Q: The target is a DUF3617 family protein from Hyphomicrobiales: MMRRPLALLVLMAAPTLAQAAGGPLDGNYGNKEGCIYARTGDSSGADDFFLLTKEALTTSVAACEIKKIGKTHGDTTDVTFSCQAEGEDSGGDIAGKVIRTGKDAVKVTMGDGSSYGPYKRCK

The starting antibody Fv, numbered sequentially along its heavy (H:) and light (L:) chains, is: VH: QVQLQQPGAELVQPGTSVRLSCKASGYSFTLFELHWVKQRPGQGLEWIGEIVPLIDKTNYNEKFKTKATLTVDKSSSTAYMQLSSLTSEDSAVYYCTRLARGKRGFAYWGQGTLVTVSA VL: DIQMTQSPASLSASVGETVTITCRASGNINNRLAWYQQKQGKSPQLLVYNANNLADGVPSRFSGSESGTQYSLKINSLQPEDFGSYYCQHYYTFPYTFGSGTKLELK

The predicted pose of the binder on its target:
């Protein structure tokens, strides 16, 4: 007379891993005008405009695609930008850094000497 | 050099739909919204709406909200506008157009597509 | 919605004359106003943006001005290539709207 013990399958719920803020491109960052544009698709046309998304950095005079998001080293993420001058639709790659400067703020520095920020996360 | 290329004409029947294209070149397509404008003889110019590839958003003039549907294909840098339930009131030239950077007016225009709705 | 009231609807003039076309906005548009020229069978072309700035390549005989909600396009010393249609347009808030147009014809 052989009794097999019933195997109790204990399904442990895996904890949901909170995604650590590994890089500063985990959301949109901007000033008031840039964040309104990110929310609505409309802006006032004010000269004081900044928006950073994972796809682009945009100001009133510059439009830069993000070509590559590199590694994050501490609070700094290496990013390759391709920027267009005002009225121009071509440009080469520019190395840049997106630097977390607080929980919900970033600044950007570029190899051409441009510097932006700090700006807060939109919303 | 910014260019917006549109087919020259579409001949269509009442009650059908048509999809108009606008092929963009000479700029980073996802960084700029594209707008659509209707022009009928004697009716002037009417803003239809915009599509914003960067944030995947559309905004319509309420007058056109049930007539027009705006989409994009980012991989081909092409914007589309579908016009539904066509009537003679839809016979017009349709332009795609882009604002200059900094919201400095519509500096770039397609050549326009003449839509003719006839029985 | 903001309406643009454009006048005159048509205007006959001779080469060398000075003409003025006006638009009045029904509300504040914060000088987000453009003027376009359109030749028969062609796309509109930007002349003026933000009420008083000439677009690139536009001759200095064109000028824009504003007073409150009234906007004007002035064309000094008309040239043969200036005949055609003119439209004002605001781009402040949605919906963007155009004036009804002015047809400028050779007298």

A: Every structure and binding outcome here is computed, and nothing is measured.

Q: H:Leu31 in CDR-H1 rests against the target's Ala56, Ala63, Cys64 and Glu65. Should we expect H:Leu31Tyr to improve binding?

A: No, expect a steep decline. The variant has no reliable predicted placement. Tyrosine may be too bulky for this patch of strand.

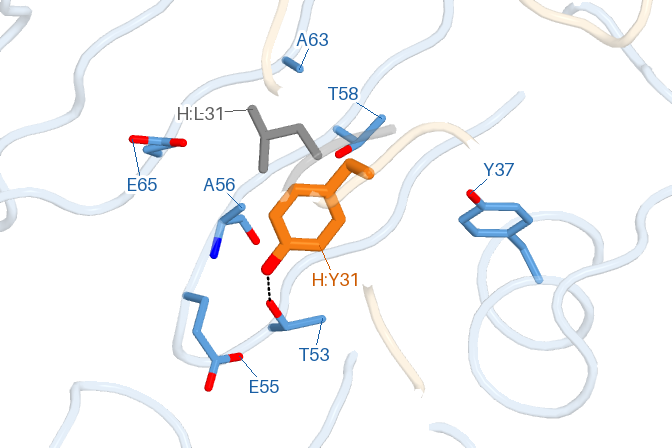
H:Leu31Tyr near target Ala56, Ala63 and Glu65, with the old side chain gray, the new one orange and the target blue. These views use one predicted model apiece and draw its polar contacts as dashes; the text goes by what most predictions agree on, which may be fewer bonds.

Q: L:Phe94 in CDR-L3 lies against the target's loop residue Asp42. Is L:Phe94Ser a gain, a loss or a wash?

A: A large predicted loss. Serine only grazes Asp42, and several heavy-chain contacts disappear. The ring probably provides support that a small side chain cannot.

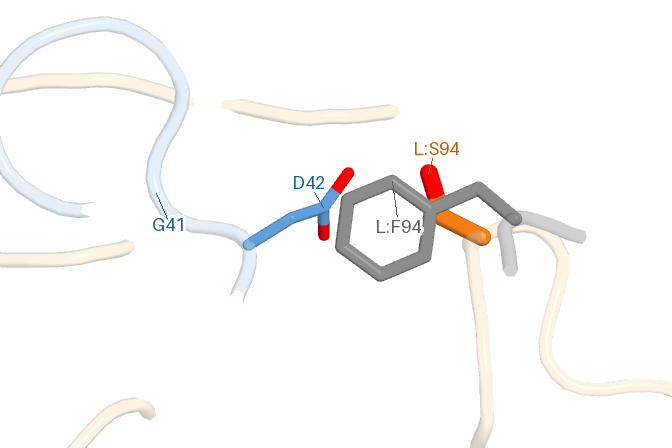
L:Phe94Ser beside target Gly41 and Asp42.

Q: Back at the leucine covering target Ala56 and Ala63, would H:Leu31Asn make the complex more or less stable?

A: Much less stable in the model, again without a dependable pose. Asparagine is close to leucine in size but polar, so the site seems to need nonpolar character as well as fit.

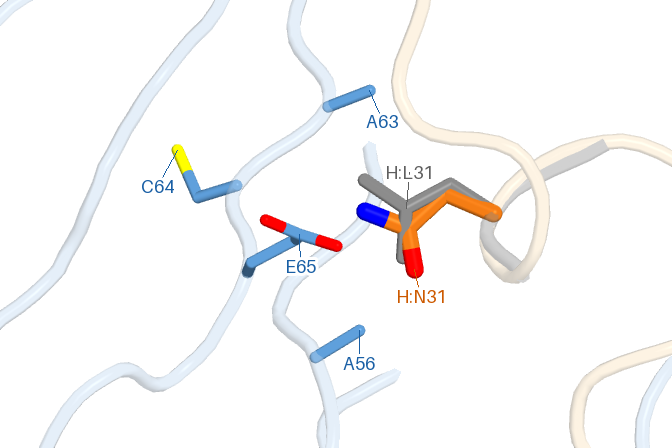
H:Leu31Asn, overlaid on the earlier design's pose, with target Ala56, Ala63, Cys64 and Glu65.

Q: H:Leu54 in CDR-H2 brushes target Tyr37, Leu51, Thr53, Glu55 and Ala56. Does H:Leu54Asp help or hurt?

A: It is predicted to hurt. Aspartate hydrogen-bonds to Thr53 but sits near the like-charged Glu55. Repulsion and lost nonpolar surface may outweigh the new bond.

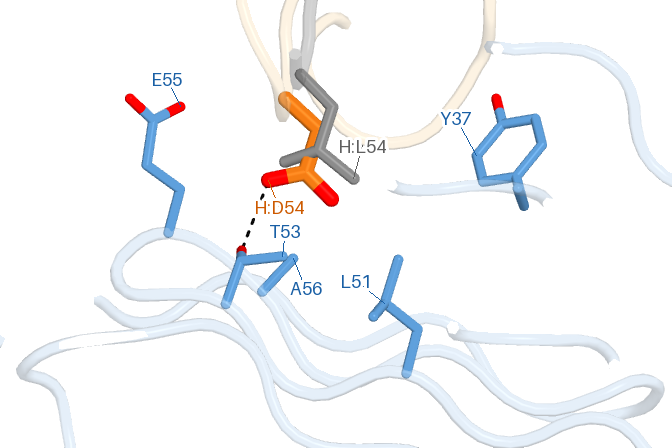
H:Leu54Asp among target Thr53, Glu55 and Ala56.

Q: L:Phe94Asn replaces the ring lying on target Asp42. Does it bind more strongly than the template, our best design so far?

A: No, it is predicted to be weaker. Asparagine makes no lasting contact, and Asp42 loses its salt bridge with H:Lys103 and hydrogen bond with L:Tyr96, ending up near the acidic H:Glu50. Phenylalanine may hold that network in place.

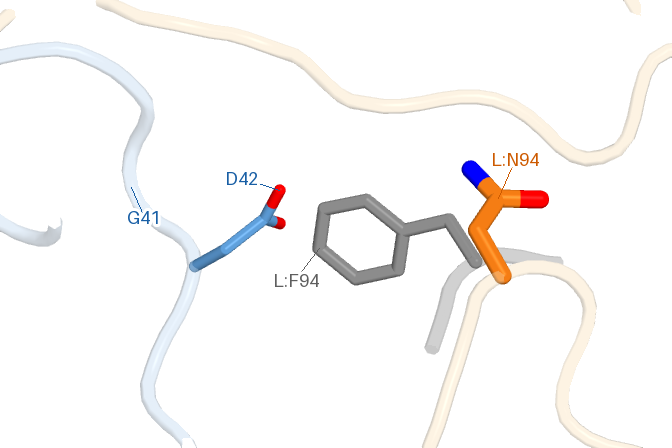
L:Phe94Asn beside target Gly41 and Asp42.

Q: H:Tyr27 in CDR-H1 only skims target Gln84. Which way does binding move with H:Tyr27Leu?

A: Neither way appreciably, by prediction, so tyrosine stays. Leucine skims Gln84 too, and contacts elsewhere are both gained and lost. This position probably contributes little directly.

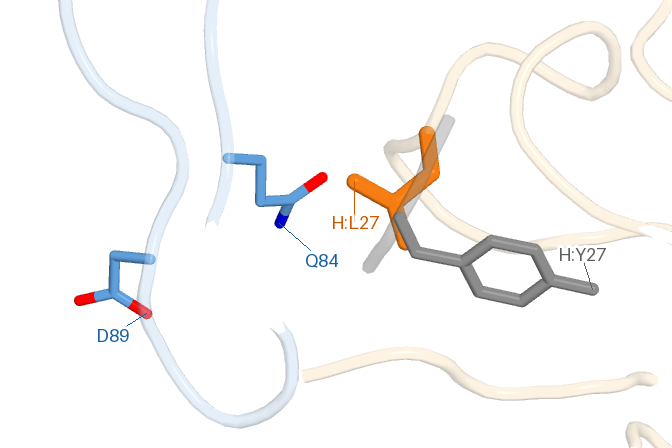
H:Tyr27Leu near target Gln84 and Asp89.

Q: L:Phe94Tyr adds a hydroxyl to the ring against target Asp42. Should we expect an improvement?

A: No, expect a decline. Tyrosine still covers Asp42 and hydrogen-bonds to the Gly41 backbone, but L:Tyr96 loses its bond to Asp42. Even a hydroxyl apparently disturbs this arrangement.

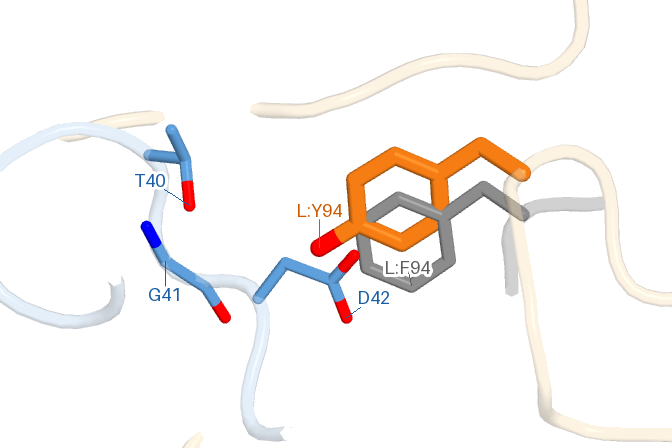
L:Phe94Tyr with target Thr40, Gly41 and Asp42.

Q: H:Ile55 in CDR-H2 touches Ala38 in a target helix. Gain, loss or wash for H:Ile55Leu?

A: A predicted gain, and this variant becomes the template. Leucine reaches both Tyr37 and Ala38, although H:Val52 lets go of Tyr37. H:Leu54 settles onto Ala56, and H:Lys57 hydrogen-bonds to the Arg39 backbone. Moving the branch point outward likely seats the loop better against the helix.

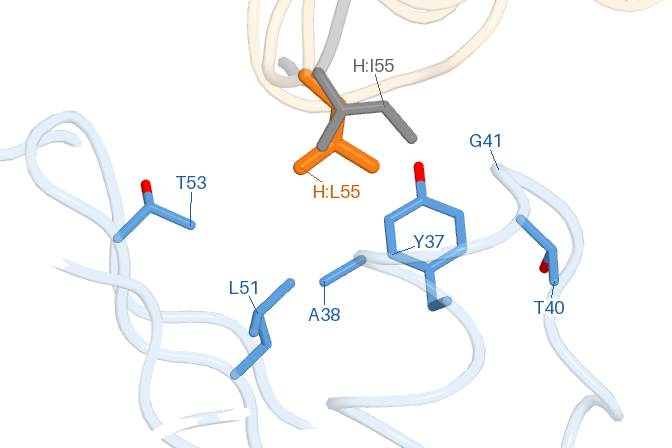
H:Ile55Leu near target Tyr37 and Ala38.

Q: H:Arg101 in CDR-H3 contacts target Ser60 and Val61 and hydrogen-bonds to the backbone of Val61 and Gln84. Is the complex more or less stable with H:Arg101Tyr?

A: About equally stable in the model, so arginine stays. Tyrosine bonds to the backbone of Thr59, Ala62 and Ala63 and lies along Ser60 through Ala63 and Glu86. One set of contacts seems to substitute for the other.

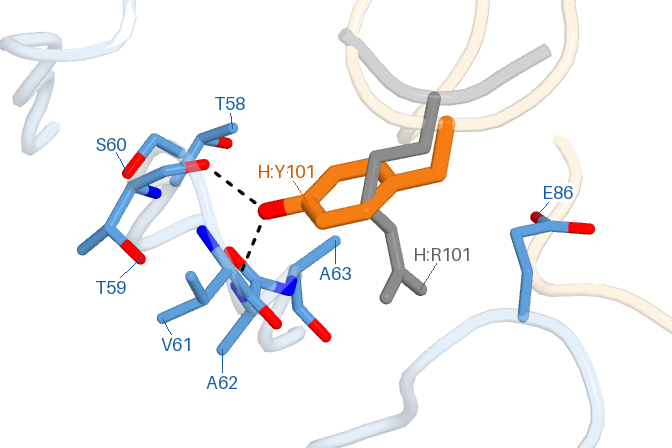
H:Arg101Tyr alongside target Thr59 through Ala63 and Glu86.

Q: H:Ser28 in CDR-H1 hydrogen-bonds to target Glu65. Does H:Ser28His help or hurt?

A: Neither, the prediction says, and serine remains. Histidine keeps that bond, touches Ser82 and Gln84, and bonds to the Ser82 backbone. The contacts don't explain why this brings no benefit.

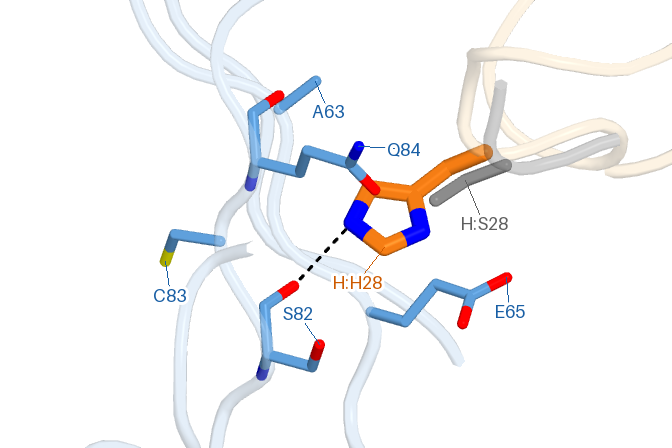
H:Ser28His with target Glu65, Ser82 and Gln84.

Q: H:Lys57 in CDR-H2 leans on target Arg39 and bonds to its backbone. Is the H:Lys57Trp variant stronger than the template?

A: No, its modelled binding is weaker. Tryptophan bonds to the Ala38 backbone and spreads over Arg39, Thr40 and Gly41, but H:Lys103 loses its packing on Ser43 and L:Arg32 on Gly45. The bulky ring may displace the neighboring target loop.

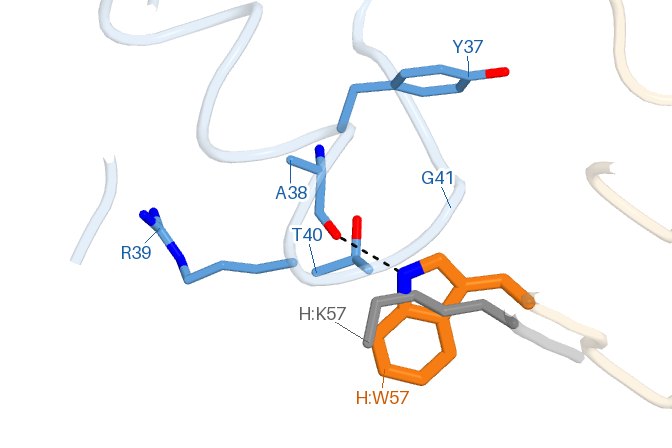
H:Lys57Trp against target Ala38 through Gly41.

Q: In the current template, H:Leu54 rests on target Glu55 and Ala56. Which direction does H:Leu54Asn take binding?

A: Downward, as computed. Asparagine keeps Glu55 but loses Ala56. Since a neutral replacement also falls short, charge alone probably doesn't explain the aspartate result, and nonpolar surface seems to matter.

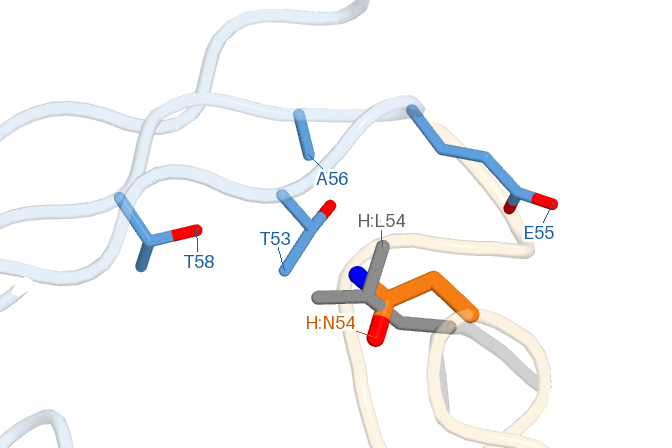
H:Leu54Asn near target Glu55 and Ala56.

Q: H:Glu33 in CDR-H1 sits against target Tyr37 and hydrogen-bonds to it. Should we expect H:Glu33Arg to improve binding?

A: No, expect a sharp decline. The antibody shifts, with arginine bonding to the backbone of Thr59, Ser60 and Val61 instead. H:Leu55 leaves Ala38, and H:Ser28 and H:Leu31 lose their packing on Glu65. Glutamate likely anchors the pose by accepting Tyr37's hydrogen bond, a role that suits arginine poorly.

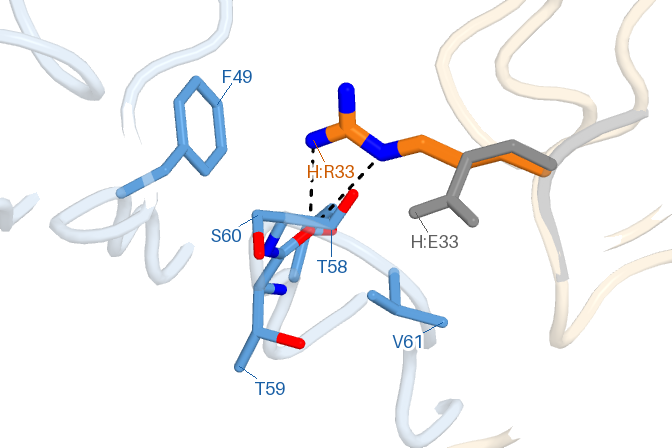
H:Glu33Arg with target Thr59, Ser60 and Val61, the old binder overlaid on the new pose.

Q: H:Gly102 in CDR-H3 makes only glancing contact with target Gly45. Is H:Gly102Lys a gain, a loss or a wash?

A: A predicted gain, and it joins the template. Lysine forms a salt bridge with Asp47 and rests on Ser60, though a few contacts elsewhere lapse. A long, positive side chain plausibly suits this acidic loop, which glycine could hardly reach.

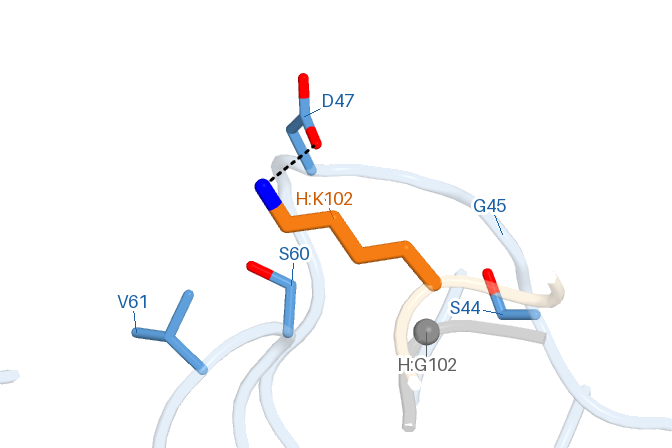
H:Gly102Lys near target Gly45, Asp47 and Ser60.

Q: Which design is best overall?

A: The one carrying H:Ile55Leu/H:Gly102Lys, which has a confidently modelled interface and is predicted to bind far better than the start: VH: QVQLQQPGAELVQPGTSVRLSCKASGYSFTLFELHWVKQRPGQGLEWIGEIVPLLDKTNYNEKFKTKATLTVDKSSSTAYMQLSSLTSEDSAVYYCTRLARKKRGFAYWGQGTLVTVSA VL: DIQMTQSPASLSASVGETVTITCRASGNINNRLAWYQQKQGKSPQLLVYNANNLADGVPSRFSGSESGTQYSLKINSLQPEDFGSYYCQHYYTFPYTFGSGTKLELK

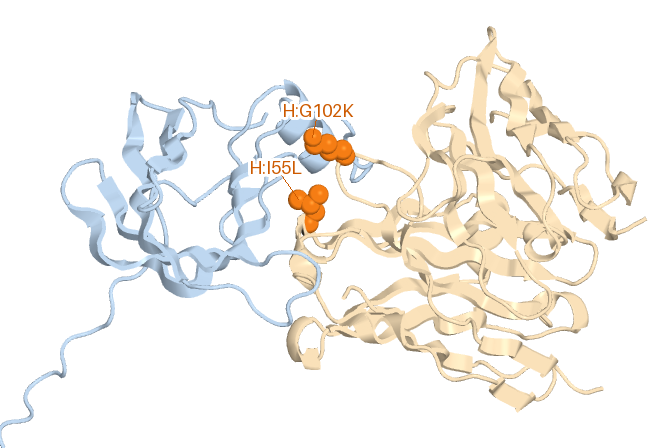
The final complex, with the target pale blue, the binder pale orange and the changed side chains as orange spheres.

Q: What does this target want from a binder?

A: The predictions favor nonpolar side chains of the right shape on its strands and helix: H:Leu31 over Ala56 and Ala63, H:Leu54 on Ala56, and H:Leu55 against Tyr37 and Ala38. H:Glu33 supplies the hydrogen bond to Tyr37, while H:Lys57 bonds to the Arg39 backbone.

On the acidic loops they favor positive partners, with H:Lys102 at Asp47, H:Lys103 at Asp42, and H:Arg98 and H:Arg101 at Glu86, although only the first pairing is supported by a gain and tyrosine does about as well at H:101. L:Phe94 and L:Tyr96 complete the setting around Asp42. H:27 and H:28 tolerate the changes tried.

The predictions argue against polar residues at H:31 and H:54, large rings at H:31 and H:57, charge reversal at H:33, and serine, asparagine or even tyrosine at L:94. Extra contacts alone do not ensure better predicted binding, particularly when existing ones are disturbed.